# Antibody variants against a halobacterial PIN domain

The target is a PIN domain-containing protein from Halobacteria: MKVLFDAEALVAFAFDEPGADAVEDVLDDVYNGDVNGYVTTVNLAEFRYVAARLRSAERADAHIAHLERMGVVTYGIDDVWKRASDLKTEYTLSLGDAYALAAAKEEDAGKSEVVLLVGADDDYDELEDTEEFGHLIERFREVSD

The starting antibody Fv, numbered sequentially along each chain: VH: QVQLQESGPGLVKPSETLSLTCTVSGFSISRAHWHWVRQAPGKGLEWLGVITKSGTTYYNTPFTSRLTISVDTSKNQFSLKLSSVTAADTAVYYCAREYLIALLHWGQGTLVTVSS VL: EIVLTQSPDFQSVTPKEKVTITCRASQSVFDFLHWYQQKPDQSPKLLIKHASKLQSGIPSRFSGSGSGTDFTLTINSLEAEDAATYYCQQTNGYVSTFGQGTKLEIK

The predicted pose of the binder on its target:
């Protein structure tokens, strides 16, 4: 099984935000080797600048080093940029969300069991109801309205 | 359940090599980072080193010239060798599994006495 | 080397009191500091990870706080079974260190 983390999931874990325990459970499976955990280069960059704004660049880099120590691997984006562009054209997605979904779809086409772990972002609402993407999307927390 | 058990000689002569093995059950040794920690009688915990999933080792600075940590995946074991021991190396030796950067699972500890 | 200095080295305590133990790092370890309890003739036991996150199965009277260089372990309403030695550990990198320990005894 493979899991891709969006930046919101990693921020929640790093700073103990709502849903942090759910992200920790997935990271435990990554750490144990039961699950292969990934973050795209774009989502990692987003994590870094969000964490840097919340605290500092030094603390963000320390958290990145610890994610790598726990077994989270950077997913290269060279082979998915066209798919990400197509997704951003077709759907209302941030660039980071488009890359995360493109990477998940690429791994799904490889017949691996794949989940993209996302927060409460409304961008995924439309996609969750589709046969093509719905099985790829797992939320670690829900939006409180 | 993850269980760790230290084994090896309880008595080692000065200038010889202290050699210990940690046997891991309930978990594949290739899936974690593994630590050695010791505690001299009546003293605090002293971190010795770690071997990572990839086989990379990191040692506490005073031990870099004397300490070797290794893994035998076929036996689900990892080992410690400490060369040129003195009475100052008399301690209880613990093996431990890293979990989310902290040390969650510990062996029972084994006393090694360095004496003529 | 990152040195961790705990205070106090020793404290004699009365049940039901609040107990505070501090750990000071010689340089920032951010929130990568963990607390352990060790009872006589036993292996250390993880209490708190990442400065403030209570480990599963640990009583809620234990709590941790701090970041950077100054950290605190608090035991609200001490129980007799909490008589032990407590250690902080930093993991800001692969090379780790422990504090010297704080021994709590029951009066």
């Amino acid at each position: 099984m493979k899991v891709l983390f969006d930046a919101e999931a990693l921020v929640a874990f790093a700073f103990d935000e709502p849903g942090a325990d759910a992200v920790e459970d997935v990271l435990d499976d990554v750490y144990n080797g039961d699950v292969n955990g990934y973050v795209t280069t774009v989502n990692l960059a987003e994590f870094r600048y969000v964490a840097a704004r919340l605290r500092s660049a030094e603390r963000a880099d320390a958290h990145i080093a610890h994610l790598e120590r726990m077994g989270v691997v950077t997913y290269g984006i060279d082979d998915v940029w066209k798919r990400a562009s197509d997704l951003k054209t077709e759907y209302t997605l941030s660039l980071g969300d488009a890359y995360a979904l493109a990477a998940a779809k690429e791994e799904d086409a490889g017949k691996s069991e794949v989940v993209l772990l996302v927060g409460a972002d409304d961008d995924y609402d439309e996609l969750e109801d589709t046969e093509e993407f719905g099985h790829l999307i797992e939320r670690f927390r829900e939006v409180s309205d | 359940q993850v269980q760790l058990q230290e084994s090896g000689p309880g008595l080692v002569k000065p200038s010889e090599t202290l050699s210990l093995t940690c046997t891991v059950s309930g978990f594949s040794i290739s899936r974690a980072h593994w630590h050695w920690v010791r505690q001299a009688p009546g003293k605090g915990l002293e971190w010795l080193g770690v071997i990572t999933k990839s086989g990379t080792t990191y040692y506490n600075t005073p031990f870099t010239s004397r300490l070797t940590i290794s893994v035998d995946t076929s036996k689900n074991q990892f080992s410690l060798k400490l060369s040129s021991v003195t009475a100052a190396d008399t301690a209880v030796y613990y093996c431990a599994r890293e979990y989310l950067i902290a040390l969650l699972h510990w062996g029972q500890g084994t006393l090694v006495t360095v004496s003529s | 080397e990152i040195v961790l200095t705990q205070s106090p080295d020793f404290q004699s305590v009365t049940p039901k009191e609040k107990v505070t133990i501090t750990c000071r790092a010689s340089q920032s370890v951010f929130d990568f500091l963990h607390w352990y309890q060790q009872k006589p003739d036993q292996s250390p036991k993880l209490l708190i990870k990442h400065a403030s996150k209570l480990q599963s199965g640990i009583p809620s009277r234990f709590s941790g706080s701090g970041s950077g260089t100054d950290f605190t372990l608090t035991i609200n309403s001490l129980e007799a079974e909490d008589a032990a030695t407590y250690y902080c550990q930093q993991t800001n990198g692969y090379v780790s260190t422990f504090g010297q320990g704080t021994k709590l005894e029951i009066k």

All structures and mutation effects here are computational predictions, not measurements.

## The loops around target Y31 and R69

What does light Y94->W do in CDR-L3?

Result: the variant ranks better and becomes the running best. Both rings rest against target R69. The broader tryptophan may offer more surface to the arginine's flat, charged end.

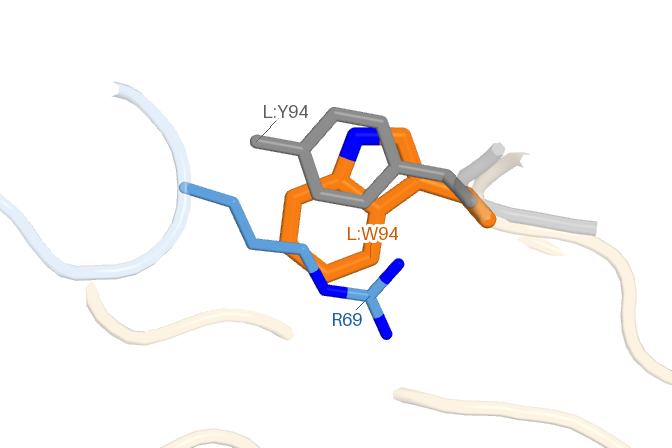
Light Y94->W beside target R69, with the old side chain gray, the new one orange and the target blue. These views use one predicted model apiece and draw its polar contacts as dashes; the discussion ignores those that don't recur across predictions.

How does heavy E98->L fare in CDR-H3?

Result: predicted binding is weaker. The backbone hydrogen bond to target Y31 survives, but leucine cannot make glutamate's side-chain hydrogen bond to Y31 or its salt bridge with target R69. Light T91 and G93 also lose backbone hydrogen bonds to the target.

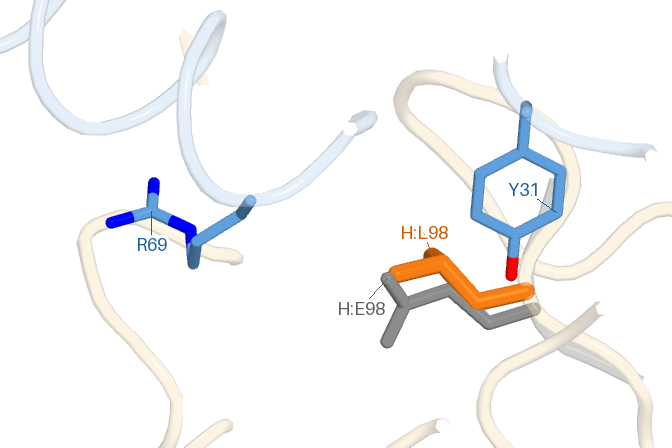
Heavy E98->L with target Y31 and R69.

What follows from heavy K53->R in CDR-H2?

Result: the ranking is about the same, and lysine stays. The hydrogen bond moves from the backbone of target Y31 to that of target R69, perhaps an even trade, although heavy R31 and light D31 also lose some contact.

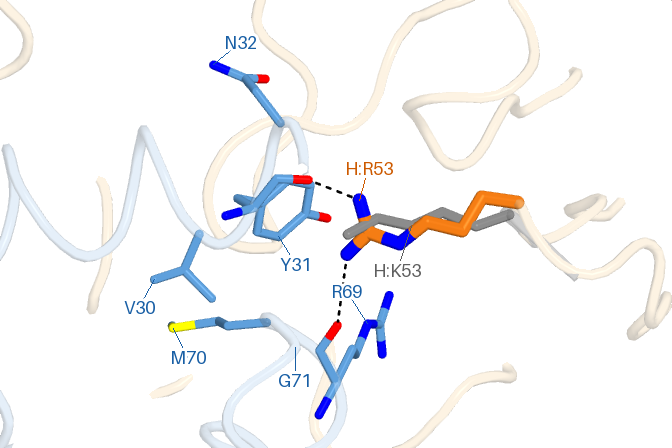
Heavy K53->R with target residues including Y31 and R69.

And heavy K53->M, which removes the charge?

Result: predicted binding is essentially unchanged, so the running best stands. Methionine gives up the bond to target Y31 and finds no lasting partner, while heavy R31 gains contact with target G33. That bond appears dispensable here.

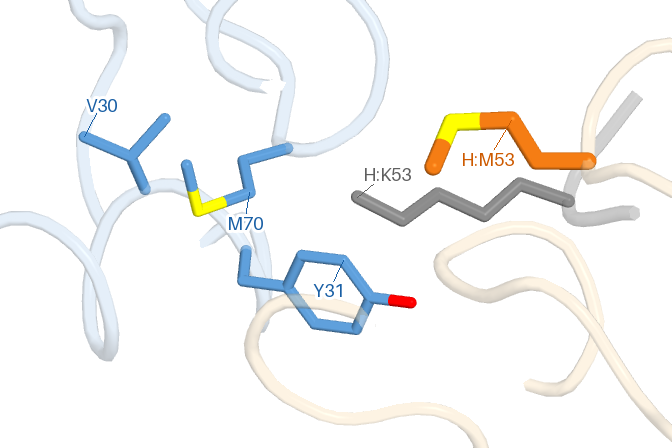
Heavy K53->M with target V30, Y31 and M70.

What happens with heavy Y99->N in CDR-H3?

Result: the modelled interaction gets stronger, and the mutation is carried forward. Tyrosine lies against target D28, whereas asparagine only grazes target D28, Y31 and N32. Heavy L100 now meets D28 and heavy K53 leans on Y31, though heavy E98 loses its side-chain bond to Y31. The smaller residue may let its neighbors settle against the helix.

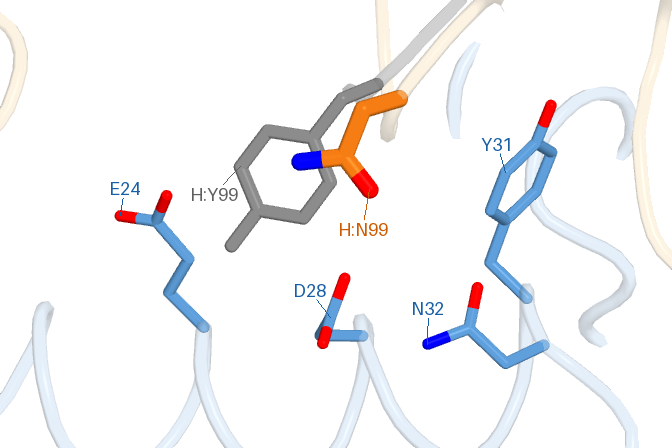
Heavy Y99->N with target E24, D28, Y31 and N32.

On this background, where does heavy K53->I rank?

Result: it ranks worse. Isoleucine loses lysine's hydrogen bond and packing with target Y31, and the salt bridge from heavy R31 to target D34 disappears, despite new contacts in CDR-H3. Since methionine is tolerated, isoleucine's branched shape may be the trouble, or lysine may matter more with heavy N99 present.

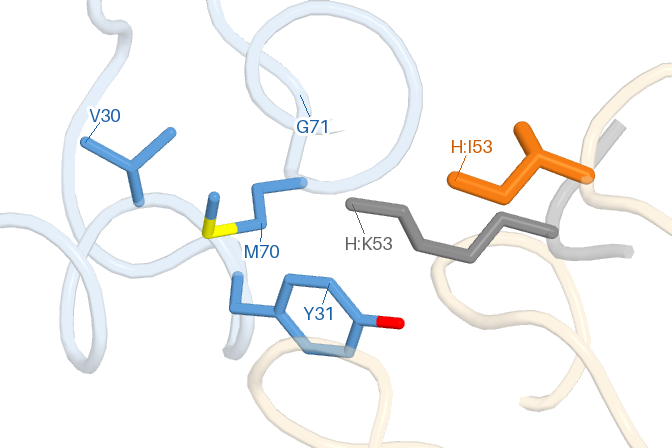
Heavy K53->I with target V30, Y31, M70 and G71.

## Along the helix bearing target A62 and H66

What is the effect of heavy I101->Y in CDR-H3?

Result: the mutation is computed to be unfavorable. Tyrosine keeps isoleucine's contact with target H66 and also reaches target F13, so the contacts alone do not explain the decline. The ring may fit this space awkwardly.

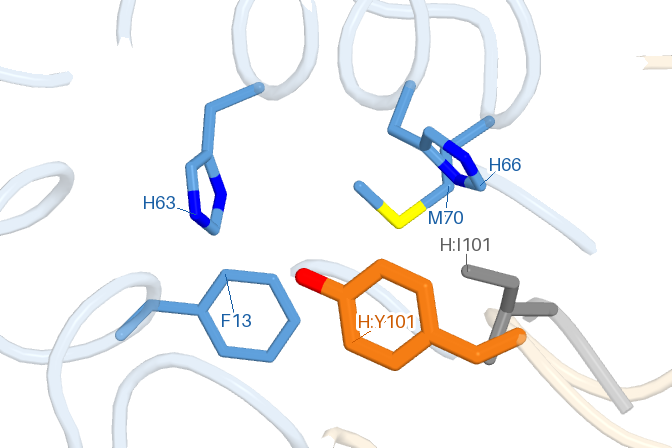
Heavy I101->Y with target F13, H63, H66 and M70.

How does the interface respond to light F32->D in CDR-L1?

Result: predicted binding is far weaker. Phenylalanine spans target A62, H63 and H66, while aspartate engages only H66. Its new hydrogen bond there, and others gained in CDR-H3, apparently cannot replace a ring that covers neighboring turns of the helix.

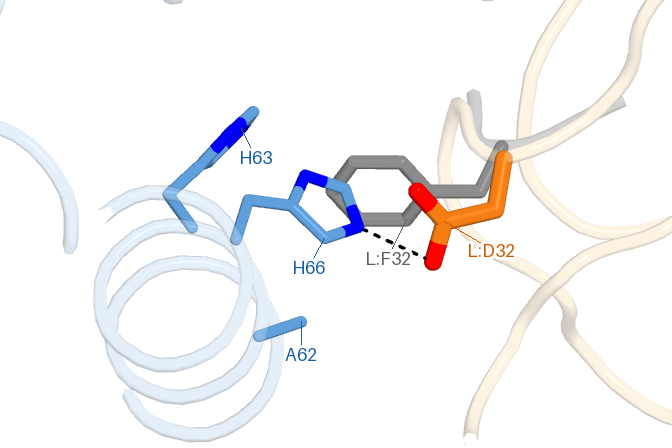
Light F32->D with target A62, H63 and H66.

What comes of light N92->L in CDR-L3?

Result: this variant ranks far better and takes over as the running best. Either side chain merely brushes target A62, so direct contact does not account for so large a gain. Heavy L100 acquires a backbone hydrogen bond to target H66, suggesting that leucine may help seat the adjacent loop.

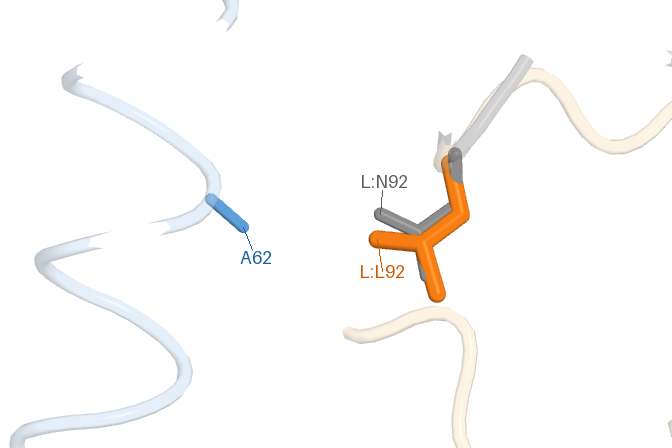
Light N92->L beside target A62.

## The heavy chain facing target R69

What if heavy E98->Q turns the acid into an amide?

Result: the mutation is expected to reduce affinity. Glutamine retains the backbone bond to target Y31 but loses the salt bridge with target R69. Heavy H33 and I101 also let go of R69, although light L92 gains a backbone bond to it. With the side chain's size nearly unchanged, the missing charge is the likely cause.

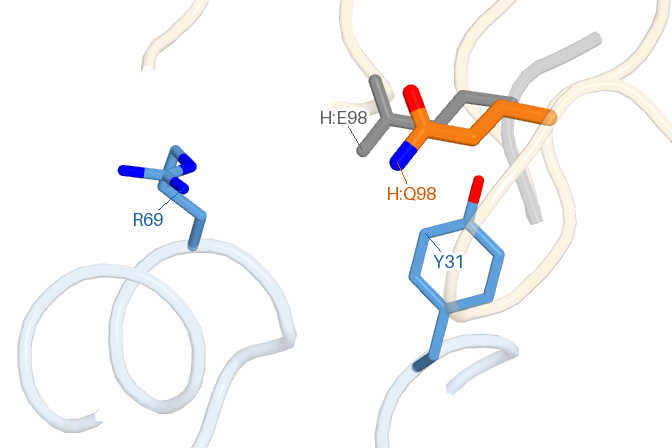
Heavy E98->Q with target Y31 and R69.

In CDR-H1, how does heavy H33->F compare?

Result: the modelled interaction gets weaker. Histidine rests on target Y31 and hydrogen-bonds to the backbone of target R69. Phenylalanine keeps the main-chain bond to Y31, but its ring simply lies against R69. Lacking ring nitrogens, it cannot supply the polar link, which probably contributes to the drop.

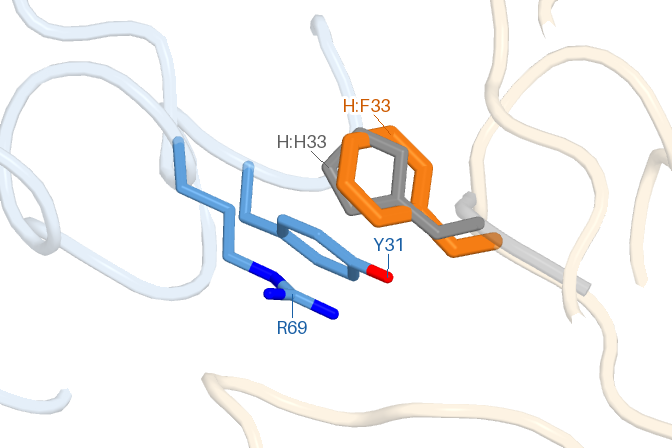
Heavy H33->F with target Y31 and R69.

What does heavy I101->G do?

Result: the variant ranks worse. In the running best, isoleucine sits against target H66 and R69. Glycine holds neither, and may also loosen the loop. Heavy L100 loses its backbone bond to H66, and new ones from light T91 and L92 apparently do not compensate.

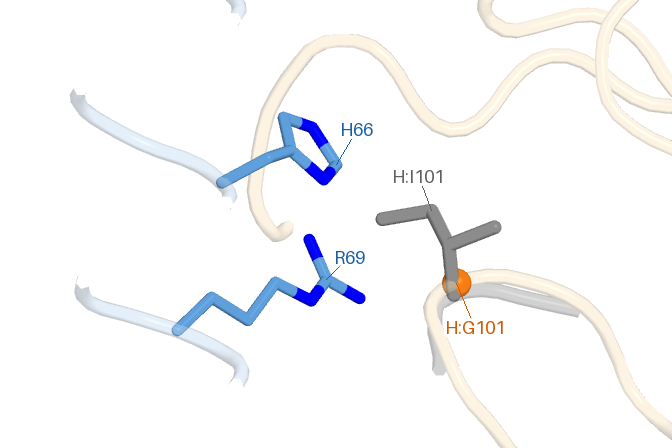
Heavy I101->G with target H66 and R69.

## The rim and the center

Where does light F30->L, in CDR-L1, leave the design?

Result: the modelled interaction becomes much weaker. Phenylalanine covers target E58, R59 and A62, but leucine reaches only E58. Being hydrophobic seems insufficient here, since it may take a broad, flat ring to cover both the alanine and the carbon stems of the charged residues.

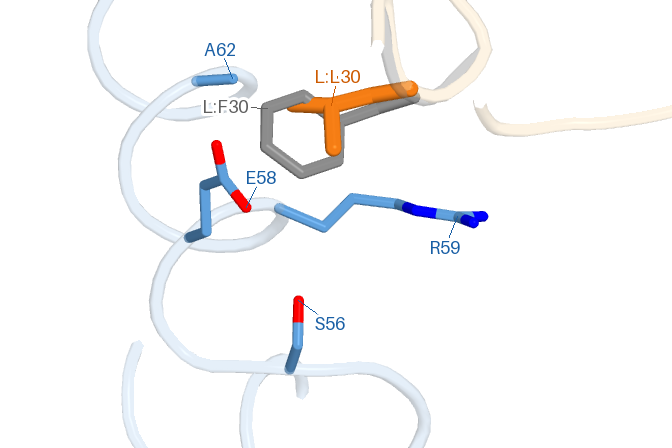
Light F30->L with target S56, E58, R59 and A62.

How about light K53->R in CDR-L2?

Result: the ranking hardly moves, and lysine is retained. Both residues form salt bridges with target D16, D21 and E24, and arginine adds packing against D16. This acidic patch appears to accept either positive side chain.

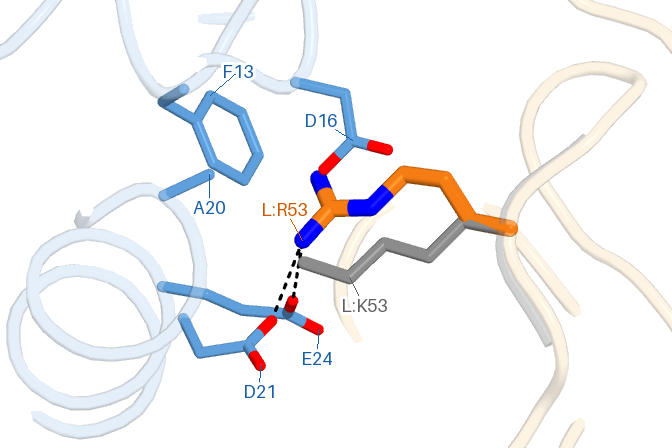
Light K53->R with target residues including D16, D21 and E24.

Back in CDR-H3, what happens with heavy E98->A?

Result: predicted binding weakens. The backbone bond to target Y31 again persists without the salt bridge to target R69. Heavy L100 and I101 gain contact with target F13 but give up packing at target D28, Y31 and H66. Leucine, glutamine and alanine differ in size and polarity, so their shared lack of charge is the simplest explanation.

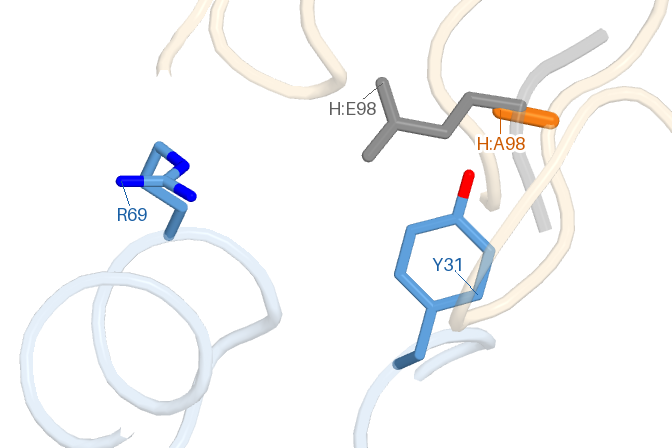
Heavy E98->A with target Y31 and R69.

How does heavy I101->T fare?

Result: it is computed to be unfavorable. Threonine still touches target H66 and R69, but neighboring heavy L100 loses its packing against target D28 and Y31 and its backbone bond to H66. The larger, nonpolar isoleucine may help hold that neighbor in place.

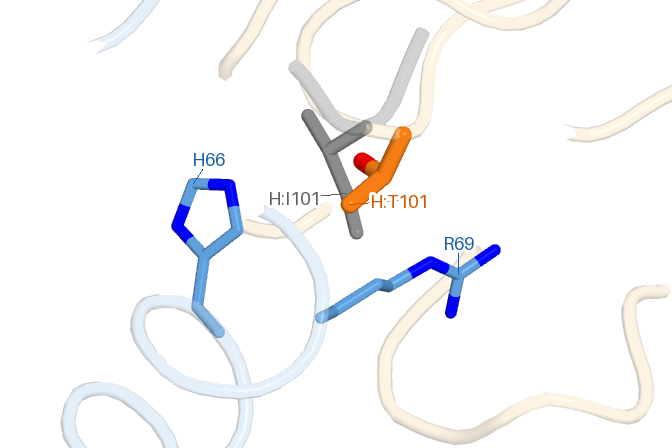
Heavy I101->T with target H66 and R69.

What follows from heavy F27->H in CDR-H1?

Result: predicted binding stays about level, and the mutation is not kept. Either ring lies against target N32, suggesting that this contact tolerates a more polar partner.

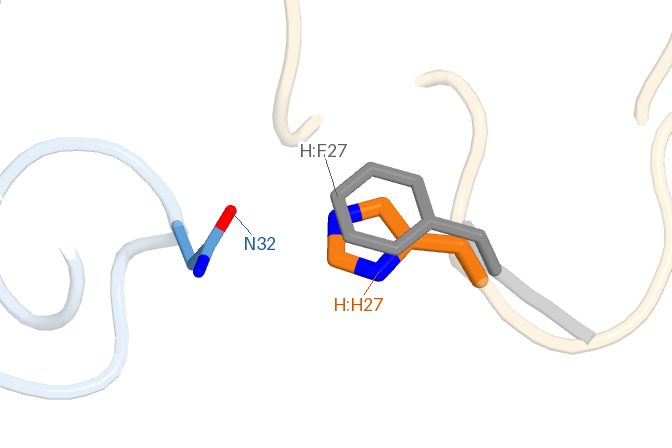
Heavy F27->H beside target N32.

## The whole interface

The best design overall carries light Y94->W, heavy Y99->N and light N92->L. It ranks far better than the start, and its interface is predicted with confidence.

Its sequence: VH: QVQLQESGPGLVKPSETLSLTCTVSGFSISRAHWHWVRQAPGKGLEWLGVITKSGTTYYNTPFTSRLTISVDTSKNQFSLKLSSVTAADTAVYYCARENLIALLHWGQGTLVTVSS VL: EIVLTQSPDFQSVTPKEKVTITCRASQSVFDFLHWYQQKPDQSPKLLIKHASKLQSGIPSRFSGSGSGTDFTLTINSLEAEDAATYYCQQTLGWVSTFGQGTKLEIK

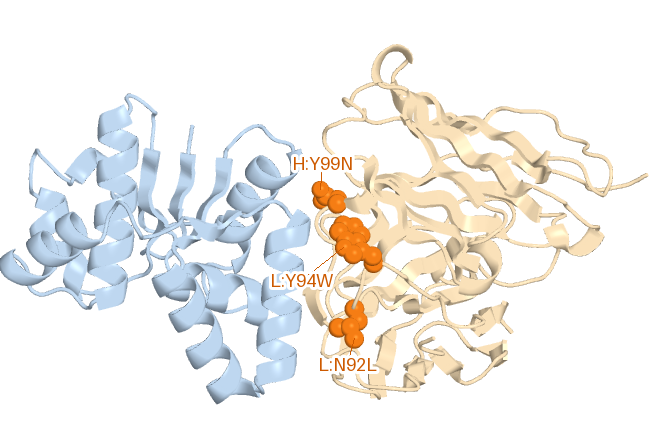
The final complex, with the target pale blue, the binder pale orange and the side chains that differ from the start as orange spheres.

What does this target want from a binder? The predictions favor aromatic rings at light F30 and F32, laid along the target helix from E58 to H66. The replacements tried there bring the largest losses. Around target R69, they favor a negative charge at heavy E98, a hydrogen-bonding ring at heavy H33 and a broad ring at light W94. Heavy I101 appears to need a medium-sized hydrophobic side chain, since tyrosine, glycine and threonine all rank worse.

Light L92 and heavy N99 are preferred despite scant direct contact, possibly because they help position heavy L100. There is more freedom at light K53, where arginine also pairs with the acidic patch, at heavy F27, which accepts histidine, and at heavy K53, which tolerates arginine or methionine on the background tested.

The predictions argue against neutralizing heavy E98, removing the polar ring of heavy H33, placing isoleucine at heavy K53 and, above all, trading the CDR-L1 phenylalanines for smaller side chains, even when a new hydrogen bond comes with the trade.